A binder for this site has to cover exposed hydrophobic side chains on helices and a strand, while also satisfying the amides, carboxylates and backbone groups scattered among them. The target is the bacterial ribosomal processing cysteine protease Prp, and the binder is a 112-residue nanobody with three binding loops, CDR1 to CDR3.

Target sequence: MIKVHLIKKDDQYISLEVVGHANYAEHGQDLVCAAVSAIVIGGFNAFNDSDIKSIELKEGYAFVEVDLNKGQEVLKVLEIQLKTLEESYPKYIKIK

Starting nanobody: EVQLVESGGGLVQAGGSLRLSCVASGIIIELKALAWYRQPPGNERDWVATIFKTHLNYADSVKGRFTVSRDNAKNTLYLQMNSLEPEDTATYYCWDNLSRIWGQGTLVTVSS

Structure prediction before any mutation:
């Protein structure tokens, strides 16, 4: 199961963490893993580099933290895309 | 078809340097999160370094000695390894986060 942890404070996005999306998925699970990877890597590319406070990408792990009031629209799109995916595949992805 | 091909490994004395290359085909590396991993003999594969946009991340064990870089025109990822230690002996792999593809690996042996 892919776990997504989105942190907000005072209606401001702070960070996004995605765990379990880079494993050697078998069968139909590859579909959800591929979708999550595209959403995460594509979304992380949409940030202005100056808006990123911290970023980490490695096998099975993706994390971004933004400076206060920065990257808000990018994180909003990421949240919507991941929630859309969760709604269709609640067995494979969970957002907290 | 996505392929990653590592090269530049070999035998080197402790304190020496090597530069590894990873040539990518079937993808354009500019927008990718690319990483180096290594697998010491008889051990698990360990993360070494990641490059994504202007952001570089390193494992604590290699900070200050290794530098990851890329040349977008050549579609190539590099790992410059300086001040090599016997503990750096491993097969080194490059990895593309999005495609989830590994290279074949290149062996680095550091003798004391």
């Amino acid at each position: 199961m892919i776990k997504v942890h989105l942190i907000k404070k005072d209606d401001q996005y702070i960070s996004l963490e995605v765990v379990g999306h880079a494993n050697y998925a078998e069968h139909g699970q590859d579909l959800v893993c591929a979708a999550v990877s595209a959403i995460v890597i594509g979304g992380f590319n949409a940030f202005n580099d100056s808006d990123i406070k911290s970023i980490e990408l490695k096998e099975g792990y993706a994390f971004v933290e933004v400076d206060l009031n920065k990257g808000q629209e990018v994180l909003k799109v990421l949240e919507i895309q991941l929630k859309t995916l969760e709604e269709s595949y609640p067995k494979y992805i969970k957002i907290k | 078809e996505v392929q990653l091909v590592e090269s530049g490994g070999g035998l080197v004395q402790a304190g020496g340097s090597l530069r590894l290359s990873c040539v990518a085909s079937g993808i354009i590396i500019e927008l990718k999160a690319l990483a180096w991993y290594r697998q010491p003999p008889g051990n698990e594969r360990d993360w070494v370094a990641t490059i994504f946009k202007t952001h570089l991340n390193y494992a604590d064990s290699v900070k200050g000695r290794f530098t990851v870089s890329r040349d977008n025109a050549k579609n190539t990822l590099y790992l410059q390894m300086n001040s090599l230690e016997p503990e750096d002996t491993a097969t080194y792999y490059c990895w593309d986060n999005l495609s989830r593809i590994w290279g074949q690996g290149t062996l680095v042996t550091v003798s004391s």

Every effect described here rests on a score for a predicted interface, so structures and outcomes alike are computed, not measured. Numbering runs sequentially along each chain and follows no antibody scheme. Each round mutates the baseline, the best nanobody so far, and is compared with it.

## Round 1: CDR2 and CDR3

With histidine in place of Thr50, alanine in place of Phe52 and tyrosine in place of Asn97, predicted binding is far weaker. In the baseline, Thr50 hydrogen-bonds to the backbone of target Leu57, Asn97 touches target Ile41, and Phe52 lies against target Phe44, Asn45, Ile55 and Leu57. Removing that ring is a plausible cause, but the variant has no reliable pose to inspect.

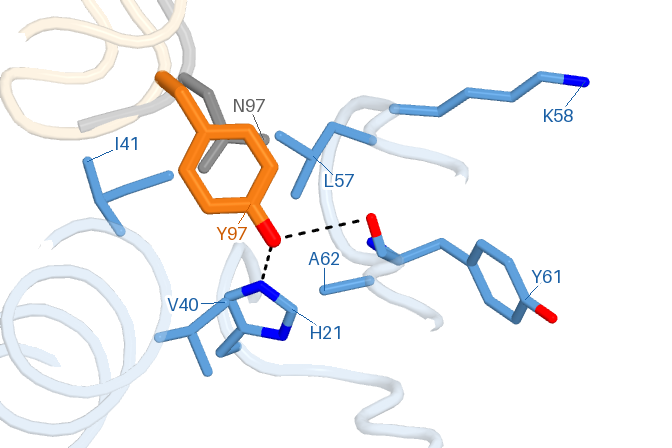
Tyrosine in place of Asn97 near target Ile41, Leu57 and Lys58, with the old side chain gray, the new one orange and target residues blue. In every panel, a dashed line is a polar contact in that particular model; a bond that most other predictions lack is treated as absent in the text.

## Round 2: CDR1

Glutamine in place of Ala33 is expected to hurt. Alanine rests against target Leu57, and glutamine reaches target Ile41 as well. However, the binder's Leu31 stops packing on target Asn45 and its Trp102 leaves target Glu59. A longer, polar side chain may fit poorly between these hydrophobic residues and nudge the binder aside.

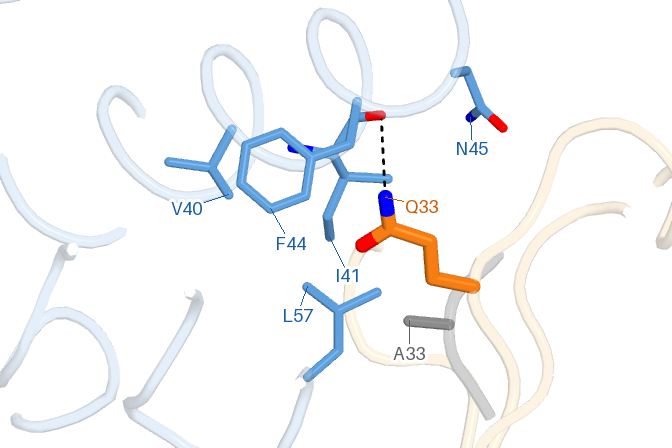
Glutamine in place of Ala33, beside target Ile41 and Leu57.

## Round 3: CDR1 and CDR2

Isoleucine in place of Leu31, aspartate in place of Phe52 and isoleucine in place of His55 give a much lower predicted affinity. Originally Leu31 meets target Asn45, and His55 meets target Ile52 and Ile55. The variant cannot be placed with confidence, although burying a carboxylate where the phenyl ring sat would probably be costly.

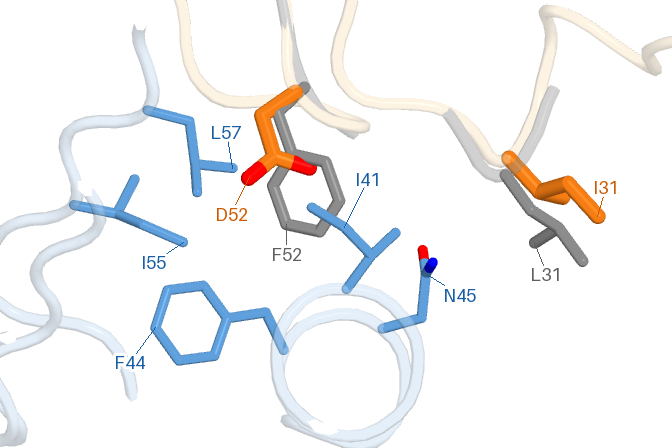
Isoleucine in place of Leu31 and aspartate in place of Phe52, laid onto the earlier design's pose near target Phe44, Asn45 and Leu57.

## Round 4: CDR2 and CDR3

A variant with methionine in place of Phe52, threonine in place of Asn57 and glutamine in place of Asn97 is inferior by the score. Methionine keeps most of the ring's partners but exchanges target Ile55 for Ile41. The threonine settles against target Glu56, and the glutamine stays on target Ile41. Binder Ala33 and Trp102 lose their contacts, perhaps because a flexible chain seats the binder less well than a flat ring.

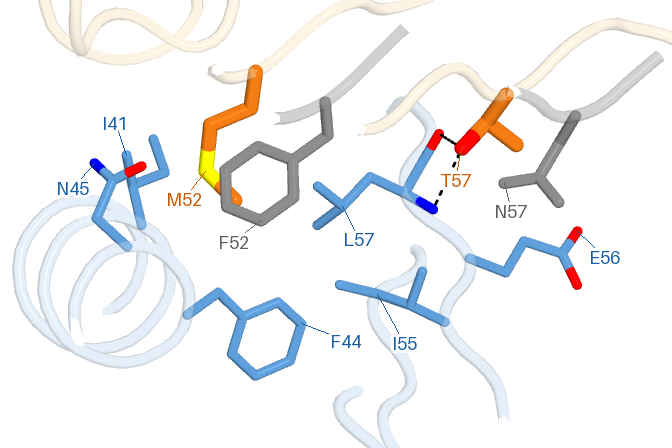
Methionine in place of Phe52 and threonine in place of Asn57, with target Phe44, Ile55, Glu56 and Leu57.

## Round 5: CDR2

Leucine in place of Lys53 leaves predicted binding about the same. Lysine forms a salt bridge with target Asp49 and hydrogen bonds to the backbone of target Asn45 and Phe47, whereas leucine only leans on Asp49. Binder Lys32 takes over from Leu31 at target Asn45, which may compensate. Exposed polar bonds can also be worth little, since water competes for them. The baseline keeps lysine.

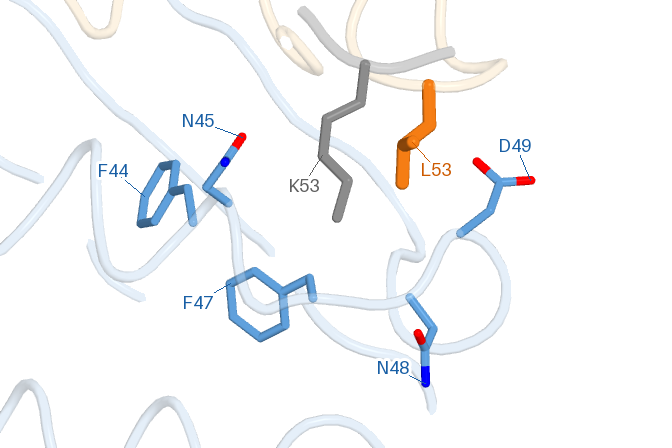
Leucine in place of Lys53, near target Asn45, Phe47 and Asp49.

## Round 6: CDR1 and CDR3

Predicted affinity is lower with tryptophan in place of Ala33, arginine in place of Trp95 and alanine in place of Asn97. The new tryptophan spreads from target Ile41 and Phe44 to Leu57 and hydrogen-bonds to target Asn45, from which binder Leu31 detaches. Arg95 only grazes target Glu59, where Trp95 covered both Lys58 and Glu59, and Ala97 hardly reaches target Ile41. The added bulk seems not to repay these losses.

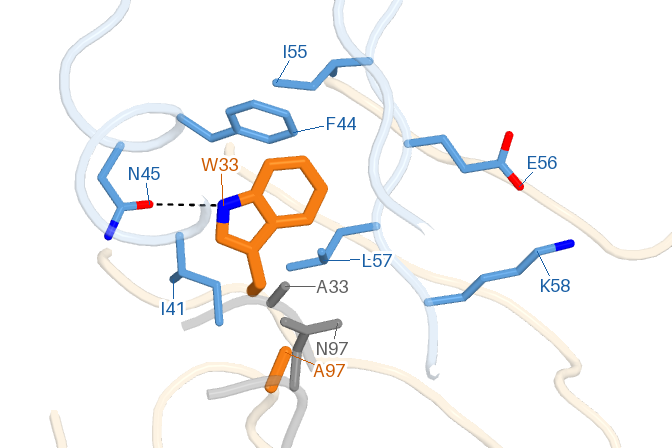
Tryptophan in place of Ala33 and alanine in place of Asn97, among target Ile41, Phe44, Asn45 and Leu57.

## Round 7: CDR2

Phenylalanine in place of His55 is expected to help. It keeps histidine's contacts with target Ile52 and Ile55 and extends to target Asp49. A nonpolar ring probably suits the two isoleucines better than an imidazole, whose nitrogens need polar partners. This variant becomes the baseline.

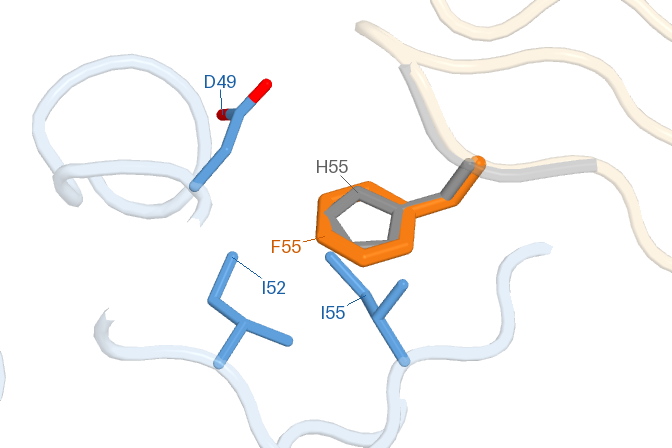
Phenylalanine in place of His55, beside target Asp49, Ile52 and Ile55.

## Round 8: CDR3

With glycine in place of Asn97, threonine in place of Ser99 and glycine in place of Arg100, predicted binding is stronger. Position 97 gives up target Ile41 and just brushes Ser37, Arg100's hydrogen bond and packing with target Tyr24 disappear, and position 99 has no lasting contact either way. Binder Lys53 does gain packing on target Asn45, but the contacts hardly explain the result. Glycines may let the loop relax. All three mutations carry forward.

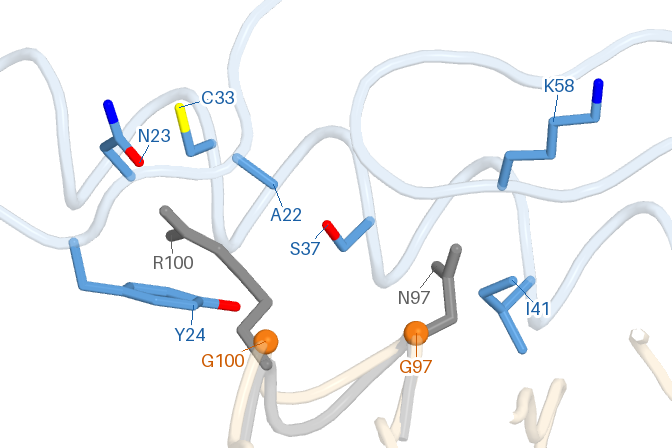
Glycine in place of both Arg100 and Asn97, with target Tyr24, Ser37 and Ile41.

## Round 9: all three loops

Isoleucine in place of Ala33, valine in place of Phe55 and tryptophan in place of Thr99 make a design far inferior by the score. Valine touches only target Ile55, losing Asp49 and Ile52, and the tryptophan finds no stable partner. Ile33 adds target Ile41 while binder Leu31 loses its packing on target Asn45, as in rounds 2 and 6. Crowding at 33 and lost coverage at 55 may both contribute.

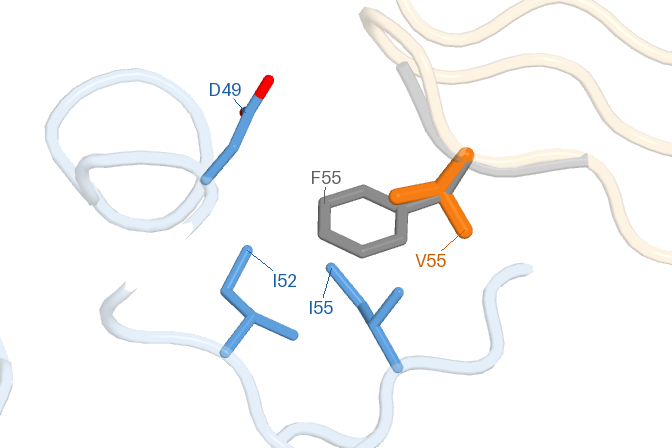
Valine in place of Phe55, facing target Asp49, Ile52 and Ile55.

## Round 10: CDR2 and CDR3

Leucine in place of Phe52, tyrosine in place of Phe55 and tyrosine in place of Trp95 are together expected to hurt badly. Tyr55 retains its packing and adds a hydrogen bond to target Asp49. But Leu52 falls short of target Ile55, and Tyr95 holds target Glu59 without Lys58. Shrinking two aromatic side chains may cost more than the new bond returns.

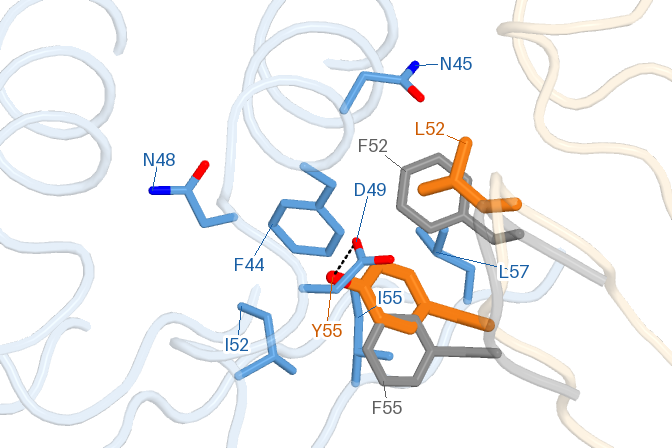
Tyrosine in place of Phe55 and leucine in place of Phe52, with target Phe44, Asp49, Ile52 and Ile55.

## Round 11: all three loops

Predicted affinity is much lower with valine in place of Leu31, proline in place of Lys53 and alanine in place of Gly100. Valine scarcely reaches target Asn45, proline drops lysine's hydrogen bonds and salt bridge, and position 100 stays clear of the target. Since leucine was tolerated at 53, lost charge is an unlikely sole cause. Proline may distort CDR2, and neighboring Phe52 does lose target Asn45.

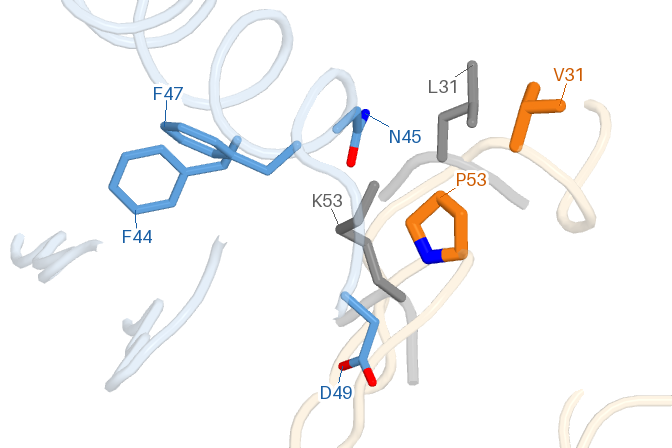
Proline in place of Lys53 and valine in place of Leu31, near target Asn45, Phe47 and Asp49.

## Round 12: CDR2

Threonine in place of Leu56 makes little difference to the score. Neither side chain has a persistent contact with the target, which fits the lack of effect. The baseline stays as it is.

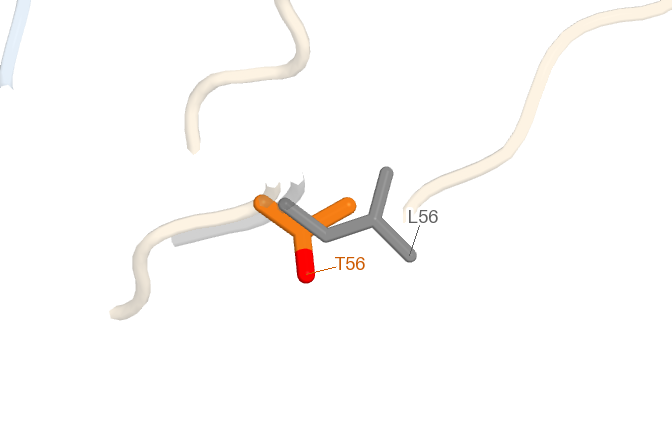
Threonine in place of Leu56, with no target residue close enough to draw.

## Round 13: CDR2

Asparagine in place of Thr50, glutamate in place of Phe52 and isoleucine in place of Phe55 leave predicted binding far weaker. No dependable pose emerges. Both CDR2 phenyl rings are gone and an acid now occupies the position that faced target Phe44, Ile55 and Leu57, which probably undermines the hydrophobic center of the interface.

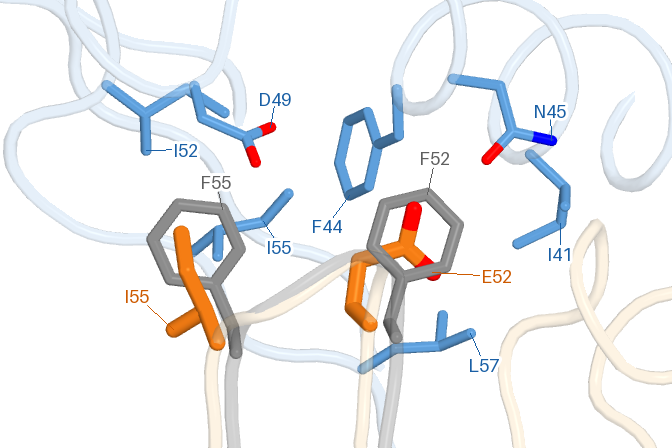
Glutamate in place of Phe52 and isoleucine in place of Phe55, with target Phe44, Ile52, Ile55 and Leu57.

## Round 14: CDR2 and CDR3

The combination of glutamine in place of Thr50, valine in place of Gly97 and alanine in place of Leu98 is expected to hurt greatly. Glutamine preserves threonine's hydrogen bond and packing at target Leu57. Alanine, though, gives up most of leucine's hold on target Ser37, Ala38 and Ile41, and valine makes no lasting contact. Lost packing or a stiffer CDR3 could be responsible.

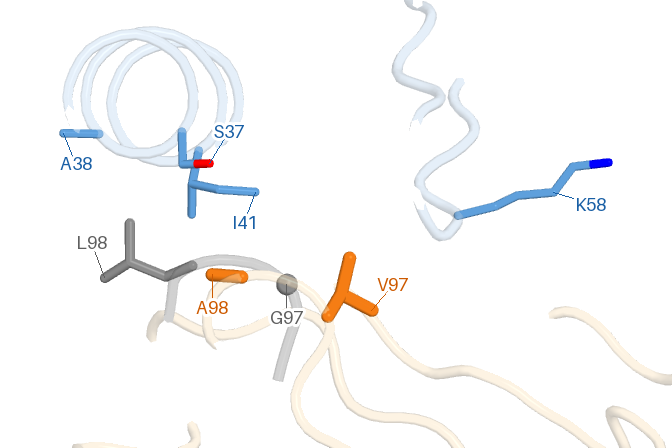
Alanine in place of Leu98 and valine in place of Gly97, near target Ser37, Ala38 and Ile41.

## Round 15: CDR3

With tryptophan in place of Leu98, predicted affinity is essentially unchanged. The indole rests on target Ala38 and Ile41, as leucine does, but lets go of Ser37. This helical surface seems to accept either large hydrophobe without rewarding extra size. Leucine remains in the baseline.

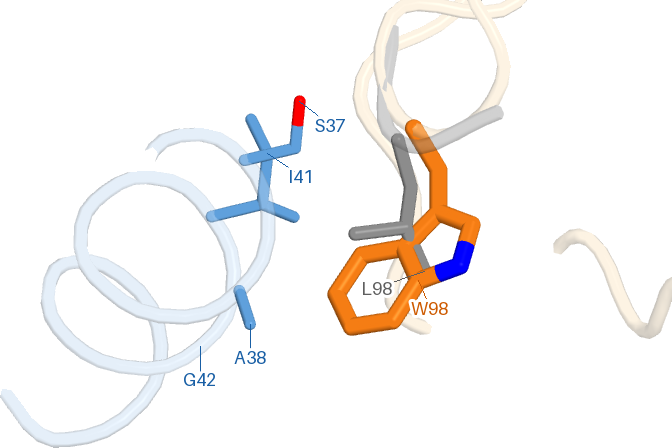
Tryptophan in place of Leu98, beside target Ser37, Ala38 and Ile41.

## Round 16: CDR1 and CDR2

Glutamine in place of Leu31, methionine in place of Thr50 and leucine in place of Phe52 prove greatly inferior by the score. Position 31 all but leaves target Asn45. Methionine lies on target Glu56 and Leu57 but lacks threonine's hydrogen bond to the strand backbone, and Leu52 keeps only target Phe44 and Ile55. All three anchors appear loosened, so the cause cannot be narrowed to one.

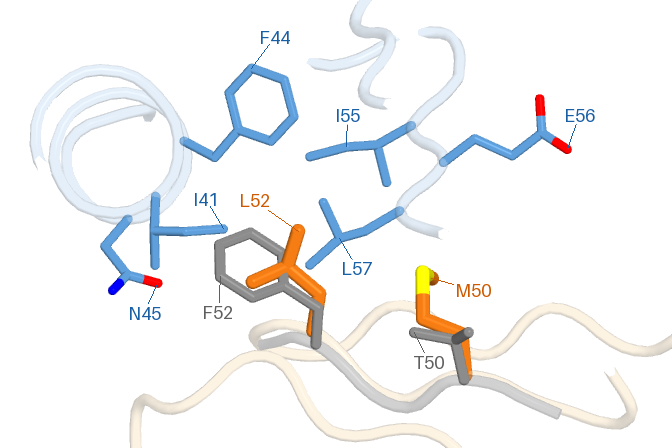
Leucine in place of Phe52 and methionine in place of Thr50, with target Phe44, Ile55, Glu56 and Leu57.

## Round 17: CDR2 and CDR3

Predicted binding is weaker with leucine in place of Phe52, glutamine in place of Asn57 and serine in place of Thr99. The glutamine gains packing on target Glu56 and a hydrogen bond to the backbone of target Leu57, while position 99 remains uninvolved. Leu52 again misses target Asn45 and Leu57, suggesting that it cannot span helix and strand as the ring does.

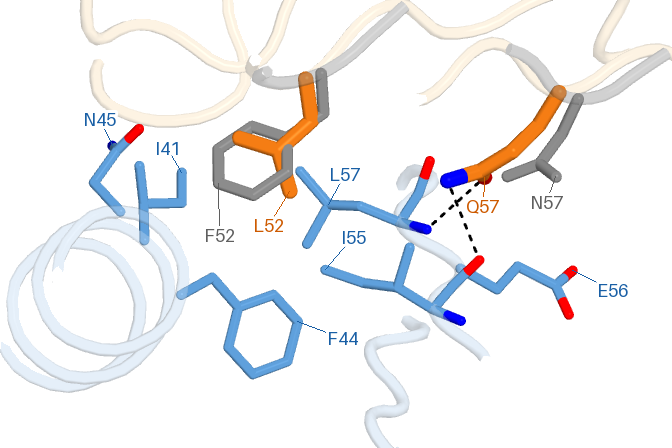
Leucine in place of Phe52 and glutamine in place of Asn57, near target Phe44, Asn45, Glu56 and Leu57.

## Round 18: CDR1 and CDR2

A design with aspartate in place of Lys32, serine in place of Thr54 and threonine in place of Leu56 is superior by the score. Serine keeps the hydrogen bond to target Asp49, and aspartate skims target Ile41, where lysine had no regular partner. Binder Leu98 slips off target Ser37 and Ala38. These contacts offer no clear explanation. Thr56 was neutral alone, which points to the other two mutations or to the combination. All three enter the baseline.

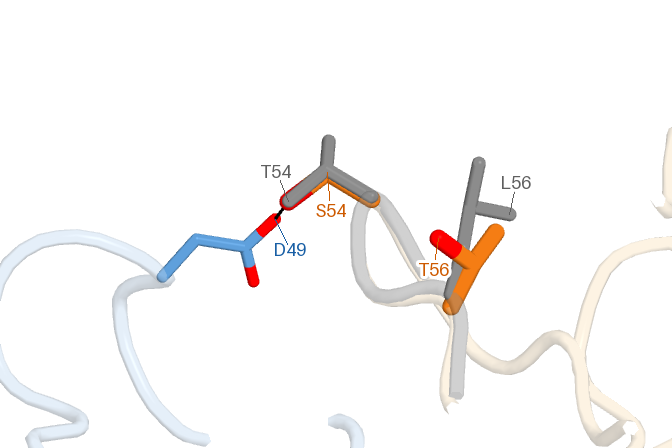
Serine in place of Thr54 and threonine in place of Leu56, with target Asp49.

## Round 19: CDR2

Arginine in place of Lys53 is expected neither to help nor to hurt. It keeps the salt bridge to target Asp49 and the backbone hydrogen bonds to target Asn45 and Phe47, adding another to target Phe44. As in round 5, the number of polar bonds here seems to matter little. Lysine is retained.

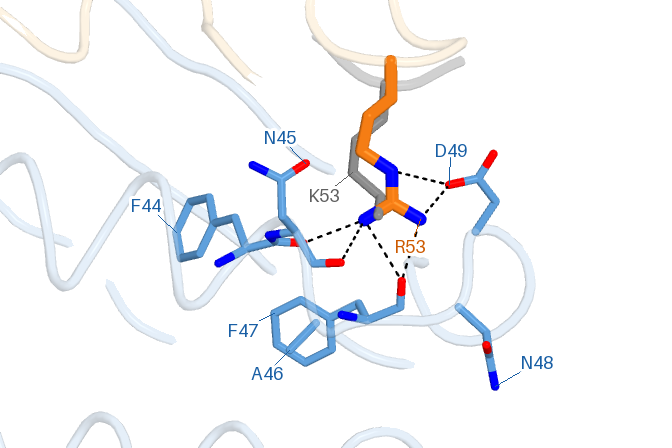
Arginine in place of Lys53, near target Phe44, Asn45, Phe47 and Asp49.

## The resulting design

The best nanobody is the one from round 18, which also carries the mutations of rounds 7 and 8. Its modelled interface is confident, and its predicted binding is far stronger than that of the starting design.

Final sequence: EVQLVESGGGLVQAGGSLRLSCVASGIIIELDALAWYRQPPGNERDWVATIFKSFTNYADSVKGRFTVSRDNAKNTLYLQMNSLEPEDTATYYCWDGLTGIWGQGTLVTVSS

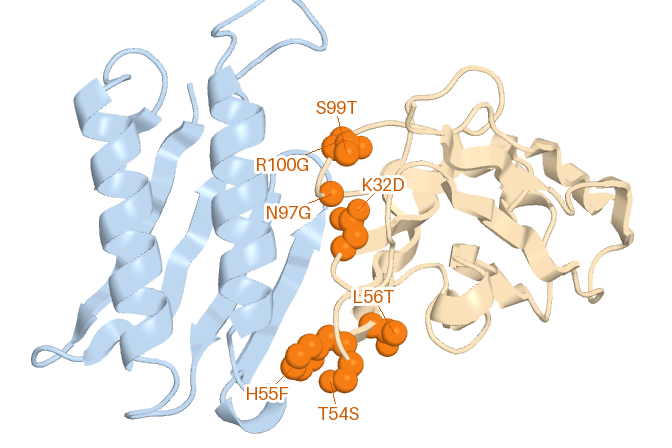
The whole final complex, with the target pale blue, the binder pale orange and side chains that differ from the start as orange spheres.

## What the predictions favor

The predictions favor two phenyl rings in CDR2. Binder Phe52 spans target Phe44, Asn45, Ile55 and Leu57, and every variant without it does worse, although all carry other mutations too. Binder Phe55, the only gain traced to a single mutation, covers target Ile52 and Ile55.

Around these, the favored binder has a small Ala33 against target Leu57, Thr50 bonded to that residue's backbone, Leu31 on target Asn45 and a hydroxyl at 54 for target Asp49. Its Trp95 covers target Lys58 and Glu59, supported by framework residues Tyr37, Trp47 and Trp102. Glycines at 97 and 100 and aspartate at 32 are favored only as parts of their combinations. There is latitude at 53 for lysine, arginine or leucine, at 56 for leucine or threonine, and at 98 for leucine or tryptophan.

The predictions argue against enlarging position 33 and, with less certainty about the individual cause, against acids or smaller side chains at 52, small branched residues at 55, proline at 53, and replacing Leu31, Thr50 or Trp95. Extra hydrogen bonds do not appear to make up for lost hydrophobic fit.